The target was MntR, a manganese transport regulator from Eubacteriales. Its site comprised an N-terminal strand, neighbouring helices and a short loop, and the binder was a nanobody. All structures and outcomes here are computed predictions, with no experimental test behind them.

Target sequence: MKIYALGADYLEAVLVLQKKKGMVRSVDLARHMGFSKPSISHAVGVLKNGGFLTVDEDGYLHLTEDEREVAEKIYEKYIESQG

Starting nanobody: QVQLQESGGGSVQAGGSLTLSCAASGYTSSIHAMGWFRQAPGKENEGVAAITIRSGRTTYADSVKGRFTISRDNAKDTVYLRMNSLKPEDTAIYYCASYVIDLDTLLLYIYWGQGTQVTVSS

Computed backbone of the complex, before any changes:
């Protein structure tokens, strides 16, 4: 059995950027998180493959409805830890 | 922990069909999505298909769309990948995967099984 772990903060970052800018591309995510383009591309690919987000024809990232609820829970936990 | 057991792999002629299955056990209530990755010799892992547990929404790689169907048995923690119109380029080790989001650690875990070989002859 193999295990891979990815910070769930990628989902929260997409949610935050969507609230702030409305439309989010991978470059926006890279700039927001301070990560390289290859790292963001890998993470987006993992999240897309798992059904956590979609990438439309124009390259914009969209959280799926179920994953929006999860991203909001992560955001709430993040805010509580900042408290 | 989540344990995954794949089955259903084998050899088939191009144009043929196979159905893979994956049974999950352990703390399966924490699984958010299940799906399949594949790795062909000399290539990187490729996501193939996934299904979300709560809503049943499916996602497919462009290379398999229209040929592969992922489904879940609601009475069992089991997902299936029905592969039709198989091509030699579908030859790979297919890994079942489960996506687990842990709100205490704020990590997304992906657990893979041992893999099952699919070989498509021309």
């Amino acid at each position: 059995m193999k295990i891979y772990a990815l910070g769930a903060d990628y989902l929260e970052a997409v949610l935050v950027l969507q609230k702030k800018k409305g439309m989010v591309r991978s470059v926006d995510l890279a700039r927001h998180m301070g990560f390289s383009k290859p790292s963001i591309s890998h993470a987006v690919g993992v999240l897309k493959n798992g059904g956590f987000l979609t990438v439309d024809e124009d390259g914009y990232l969209h959280l799926t409805e179920d994953e929006r609820e999860v991203a909001e829970k992560i955001y709430e936990k993040y805010i509580e830890s900042q408290g | 922990q989540v344990q995954l057991q794949e089955s259903g792999g084998g050899s088939v002629q191009a144009g043929g069909s196979l159905t893979l299955s994956c049974a999950a056990s352990g703390y399966t209530s924490s699984i958010h999505a299940m799906g399949w990755f594949r790795q062909a010799p000399g290539k990187e892992n490729e996501g193939v298909a996934a299904i979300t547990i709560r809503s049943g929404r499916t996602t497919y790689a462009d290379s398999v769309k229209g040929r592969f169907t992922i489904s879940r048995d609601n009475a069992k923690d089991t997902v299936y990948l029905r592969m039709n119109s198989l091509k030699p380029e579908d030859t790979a080790i297919y890994y079942c995967a489960s996506y687990v989001i842990d709100l205490d650690t704020l990590l997304l875990y992906i657990y893979w099984g041992q893999g099952t070989q699919v070989t498509v002859s021309s």

Numbering runs sequentially along each chain, without an antibody scheme. At the start, the nanobody's CDR3 and framework Trp112 paired backbone to backbone with the target's Lys2, Tyr4, Leu6 and Ala8. CDR1 met target Phe52 and Glu67, while CDR2 reached Asp66 and Glu69. Each trial changed the template, meaning the best design up to that point.

In silico, L103Y/L108I raised affinity for the target, and the pair became the template. In CDR3, Leu103 had rested only on target Lys73, whereas the broader Tyr103 also covered Val70, Ile74 and Lys77. Ile108 kept the backbone hydrogen bond to target Leu6 and the packing on Phe52, but its side chain moved from Leu6 to Ala8 and Leu11. Better nonpolar coverage may have outweighed the loss of binder Arg54's salt bridges, though neither change was isolated.

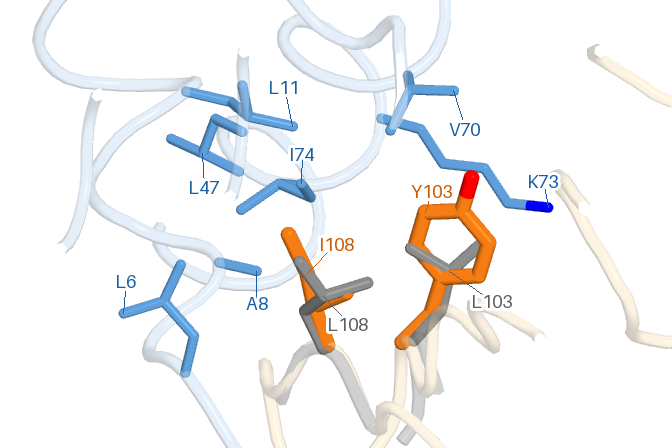
L103Y and L108I near target Leu6, Ala8, Leu11, Val70, Lys73 and Ile74, with old side chains gray, new ones orange and target residues blue. These views use one predicted model apiece and draw its polar contacts as dashes; the description keeps to bonds found in a majority of the models.

Introducing Y103V gave a predicted decline in binding. No reliable pose emerged, so there were no new contacts to inspect. Valine was probably too short to span the target helix from Val70 to Lys77 as tyrosine had.

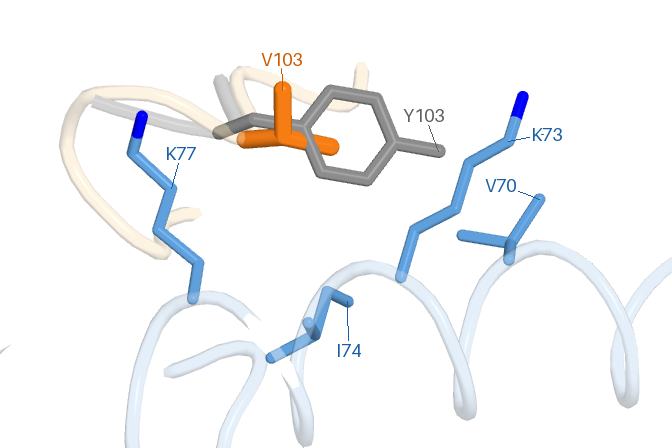
Y103V beside target Val70, Lys73, Ile74 and Lys77.

For A33S, the prediction was a large improvement on the template, and the change was kept. In CDR1, Ala33 had only grazed target Gly50, but serine's hydroxyl formed a hydrogen bond to that residue's backbone. Binder Arg54 also regained its salt bridge with Glu69. Glycine leaves its backbone accessible, which probably suited a small polar partner.

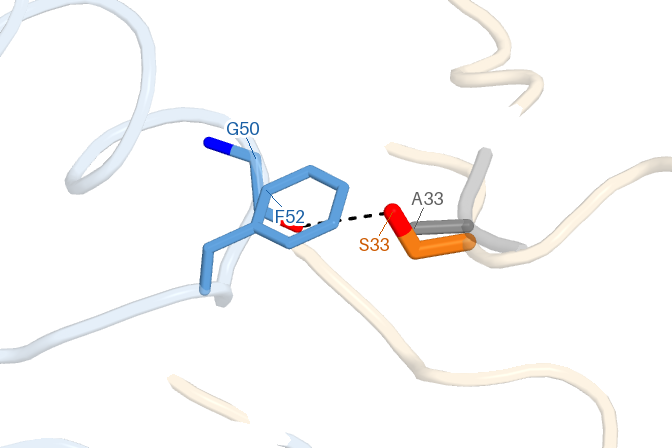
A33S next to target Gly50 and Phe52.

In the model, I101M/D104S lowered affinity. CDR3's Ile101 had packed on target Phe52 and Val70. Methionine kept Val70 and reached Ala8 and Ile74 but left Phe52, and binder Ile108 lost touch with Leu11. Ser104 found no stable partner, although Asp104 had only brushed Lys77. Disturbed packing around Phe52 was a possible cause.

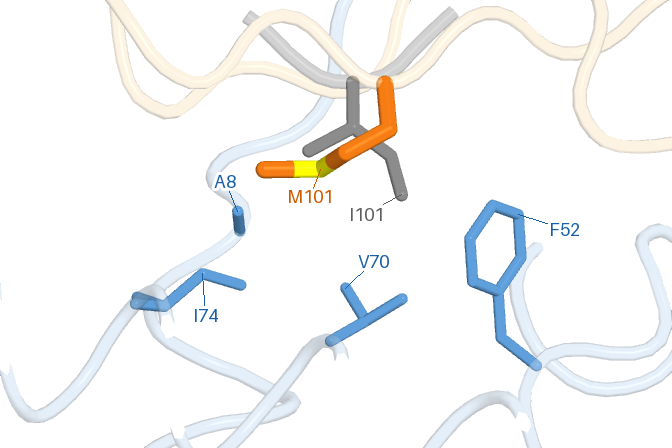
I101M among target Ala8, Phe52, Val70 and Ile74.

Making R54F/S55V/Y111E brought a steep decline in predicted binding. In CDR2, Phe54 gave up the salt bridge to target Glu69 and gained nothing lasting, while Val55 replaced a hydrogen bond to Asp66 with simple packing. In CDR3, Glu111 still lay on target Met1 and Ile3, now placing a charge against nonpolar side chains. Any of these mismatches could have contributed.

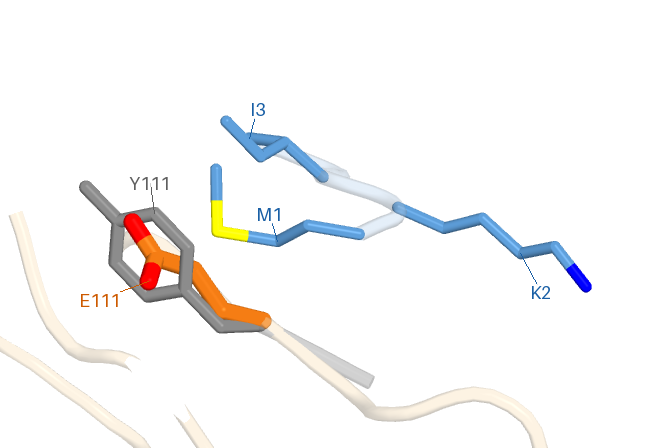
Y111E beside target Met1, Lys2 and Ile3.

The H32Y/Y103Q trial was predicted to fall far below the template. CDR1's Tyr32 preserved histidine's packing on target Phe52 and its hydrogen bond to Glu67. Gln103 made a backbone hydrogen bond with Lys77 but lost the ring's packing on Lys73, Ile74 and Lys77. Binder Leu106 and Ile108 also slipped off Tyr78 and Leu11, respectively. The contacts pointed toward position 103, without clearing Tyr32.

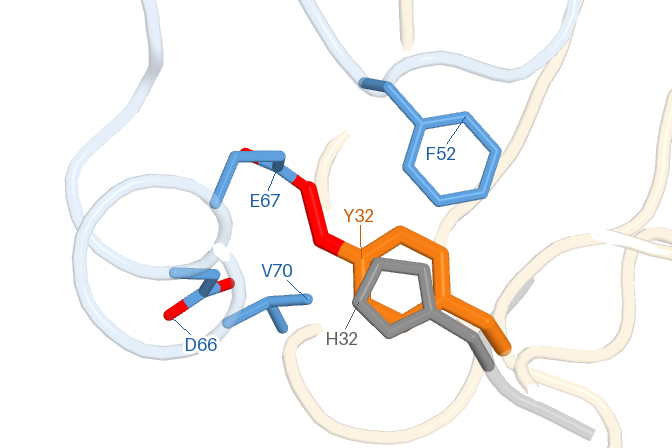
H32Y near target Phe52, Asp66, Glu67 and Val70.

In silico, D104Y left affinity about the same, and the template stayed. Aspartate had made only glancing contact with target Lys77, and tyrosine settled on nothing. This CDR3 side chain seemed to contribute little in that template.

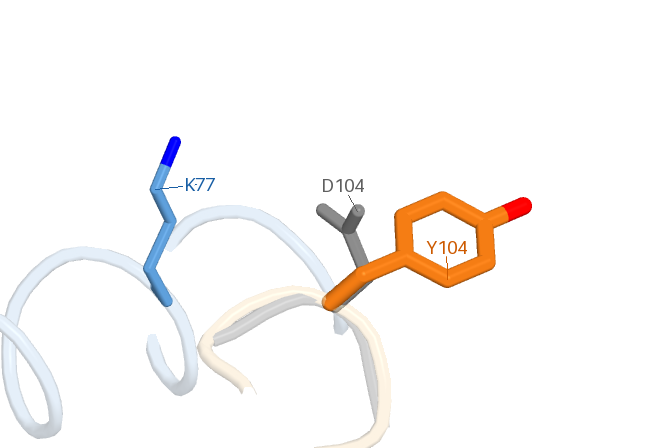
D104Y near target Lys77.

With S33T/I101L/I110M came a predicted decline in binding. Thr33 kept the hydrogen bond to target Gly50 and added packing there. Leu101 exchanged Phe52 and Val70 for Ile74. Met110 held the backbone pairing with target Tyr4 but lost isoleucine's packing on Tyr4 and Val46. Both CDR3 changes removed a beta-branched side chain, a shape that may have fitted these surfaces better.

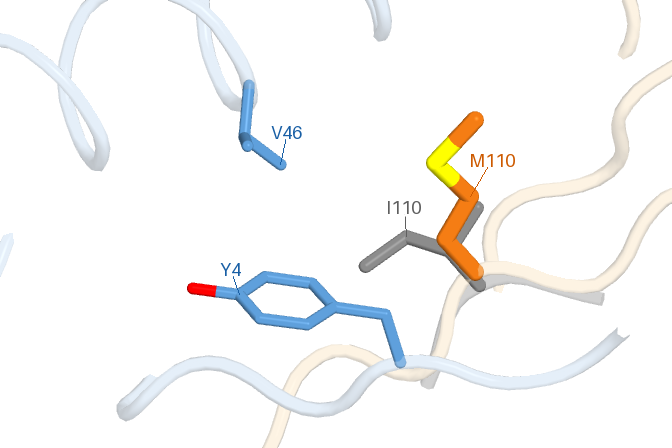
I110M beside target Tyr4 and Val46.

For Y109D/I110L, the model showed a regression from the template. Tyr109 had covered target Ile3 and Ala5, whereas aspartate turned to Lys2 and formed a salt bridge. Leu110 left Val46 and added backbone bonding and packing with Ile3. Binder Trp112 switched its backbone partner from Lys2 to Met1. The strand pairing appeared to have slipped, at a cost the new salt bridge did not repay.

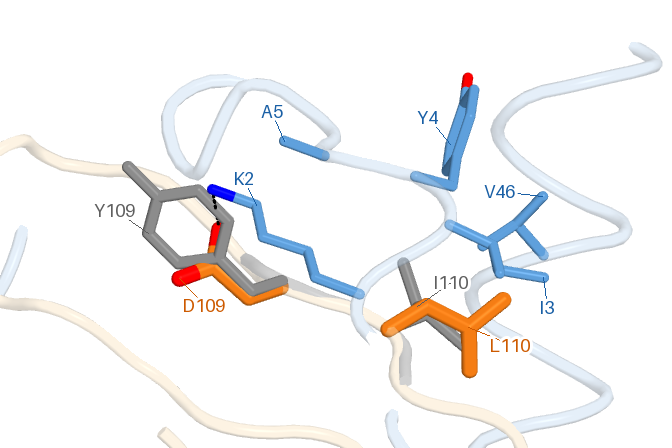
Y109D and I110L along target Lys2, Ile3, Tyr4 and Ala5, with Val46.

Computed affinity dropped sharply with S33Y/S55N/Y111H. The model could not place this binder with confidence. The old residues had supplied hydrogen bonds to target Gly50 and Asp66 and packing on Met1 and Ile3. Tyrosine may have been too bulky for the space beside Gly50, but the cause remained unresolved.

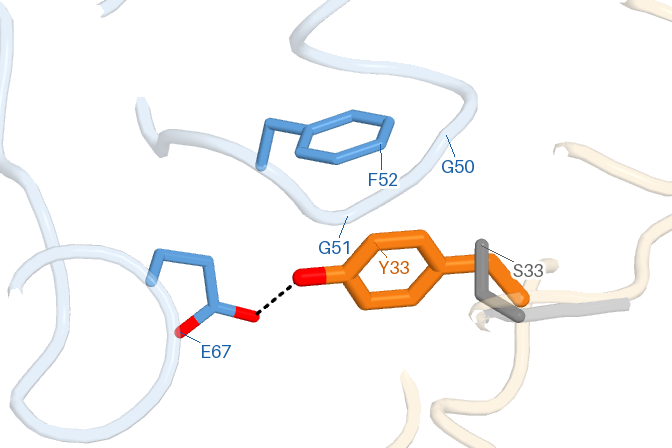
S33Y near target Gly50, Gly51, Phe52 and Glu67.

Introducing R54Y/Y99G/L107I produced a large predicted decline in binding. The nanobody adopted a different pose, in which Tyr54 abandoned target Glu69 for a patch including Asp9, Glu12, Phe35 and the target's own His32. In CDR3, Gly99 lost tyrosine's packing on Gly50 and Phe52, while Ile107 packed on Leu6, which Leu107 had only skimmed. Removing the Tyr99 ring may have released the original pose.

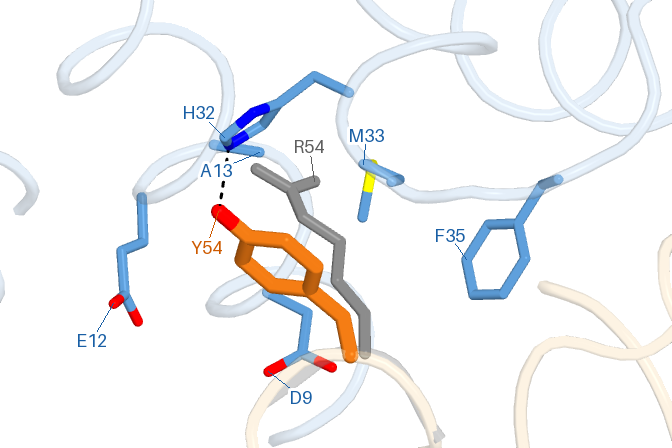
R54Y near target Asp9, Glu12, Ala13, His32, Met33 and Phe35, with the old binder laid onto the new pose.

The A50T/Y99L trial was a large predicted regression from the template, and it yielded no dependable pose. CDR2's Ala50 had sat lightly against target Asn49, Gly50 and Gly51, where threonine might have been crowded. Leucine also removed the flat ring that lay on Gly50 and Phe52. Both replacements of Tyr99 thus accompanied large losses, though neither was tried alone.

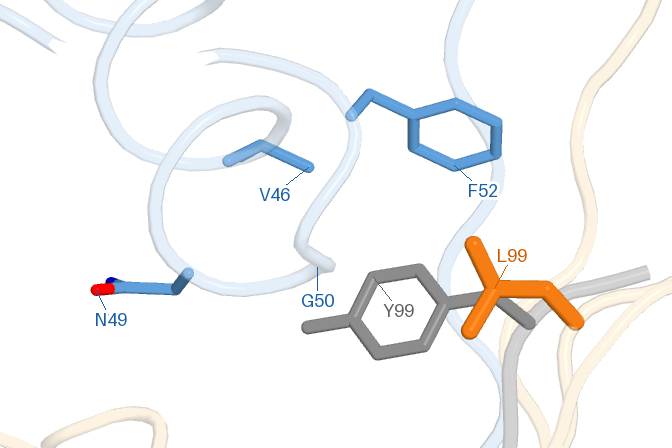
Y99L near target Val46, Asn49, Gly50 and Phe52.

In silico, Y103D lowered affinity. Aspartate formed a salt bridge with target Lys73 and a backbone hydrogen bond with Lys77, but it lost Ile74, and binder Leu106 came away from Tyr78. As with valine, the result suggested that this position needed broad coverage, for which a complementary charge was no substitute.

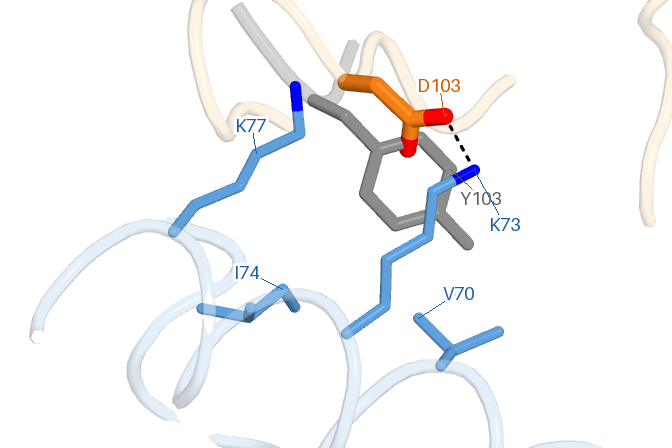
Y103D beside target Val70, Lys73, Ile74 and Lys77.

Making L106R/Y109W/I110V improved predicted binding, and all three CDR3 changes entered the template. Arg106 kept leucine's backbone bond to target Ala8 and its packing on Tyr78, traded Lys77 for Ile74, and added a salt bridge to Glu12. Trp109 still covered Ile3 and Ala5, and Val110 held Tyr4 while losing Val46. Binder Asp104 also gained a salt bridge to Lys77. Arginine's long stem and charged tip plausibly suited this mixed surface, but its share of the gain was not isolated.

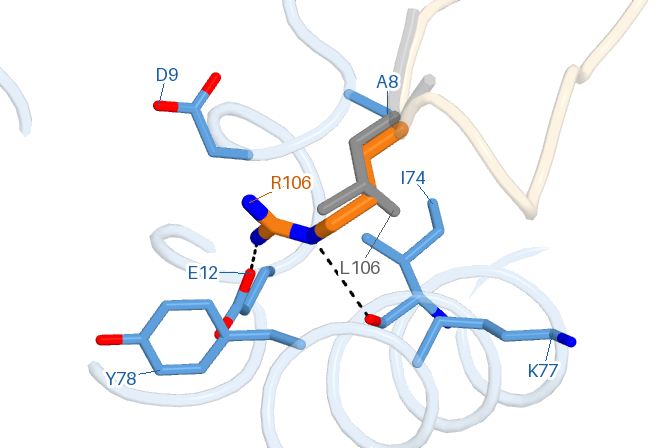
L106R among target Ala8, Asp9, Glu12, Ile74, Lys77 and Tyr78.

For R57Y/R106K/I108M, the prediction was a large regression from the template. In CDR2, Tyr57 kept packing on target Thr64 but lost arginine's hydrogen bonds to Gly51 and Thr64 and its salt bridge to Glu67. Lys106 retained the Glu12 bridge but lost Tyr78. Met108 stayed on Phe52 while shifting from Ala8 and Leu11 to Leu6 and Leu47. The damage could have come from either loop.

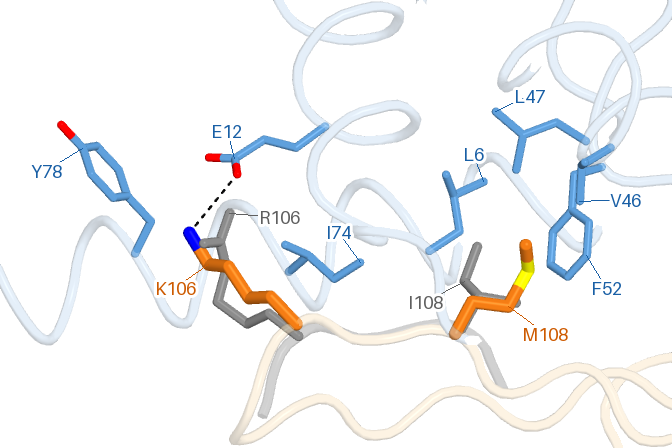
R106K and I108M near target Leu6, Glu12, Val46, Leu47, Phe52, Ile74 and Tyr78.

In the model, T52V/R54I/R57H scarcely altered affinity, and the template was retained. Val52 packed on target Asp66, where threonine had only grazed Glu67. Ile54 lost the Glu69 salt bridge, and His57 kept only packing on Thr64. These CDR2 arginines therefore seemed less important than their contacts implied, unless new packing compensated. That also cast doubt on blaming them for the earlier declines.

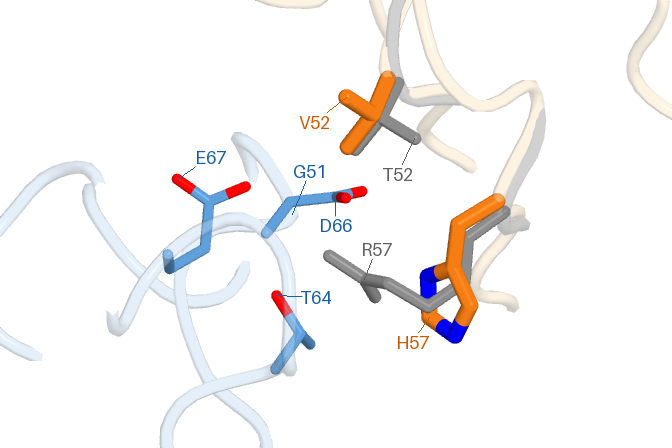
T52V and R57H near target Gly51, Thr64, Asp66 and Glu67.

The best design carried A33S/L103Y/L106R/I108 packing from the L108I change, together with Y109W/I110V. It was predicted to bind far better than the starting nanobody, with a confidently modelled interface.

Final nanobody: QVQLQESGGGSVQAGGSLTLSCAASGYTSSIHSMGWFRQAPGKENEGVAAITIRSGRTTYADSVKGRFTISRDNAKDTVYLRMNSLKPEDTAIYYCASYVIDYDTRLIWVYWGQGTQVTVSS

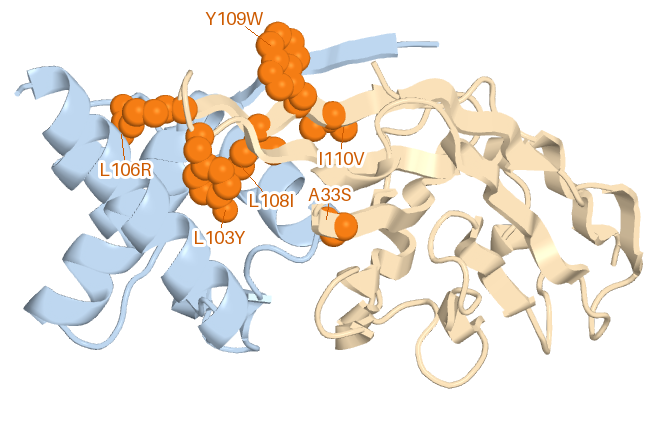
The whole final complex, with the target pale blue, the binder pale orange and the side chains that differ from the start as orange spheres.

Overall, the predictions favored a CDR3 paired with the target's backbone from Lys2 to Ala8, supported by nonpolar packing. The clearest single-change evidence was for a small hydroxyl at binder position 33, bonding to target Gly50, and for tyrosine at 103, spanning Val70 to Lys77. Grouped changes supported keeping Tyr99 and Ile101 on target Phe52, Ile108 against Ala8 and Leu11, aromatics at 109 and 111, and a beta-branched residue at 110 on Tyr4. Arginine at 106 appeared well suited to reaching Glu12 while covering Tyr78. Binder positions 54, 57 and 104 looked more tolerant. The predictions disfavored short side chains at 103 and, less certainly, bulk beside target Gly50 or charges at 109 and 111. Trading established packing for a new salt bridge did not pay in the model.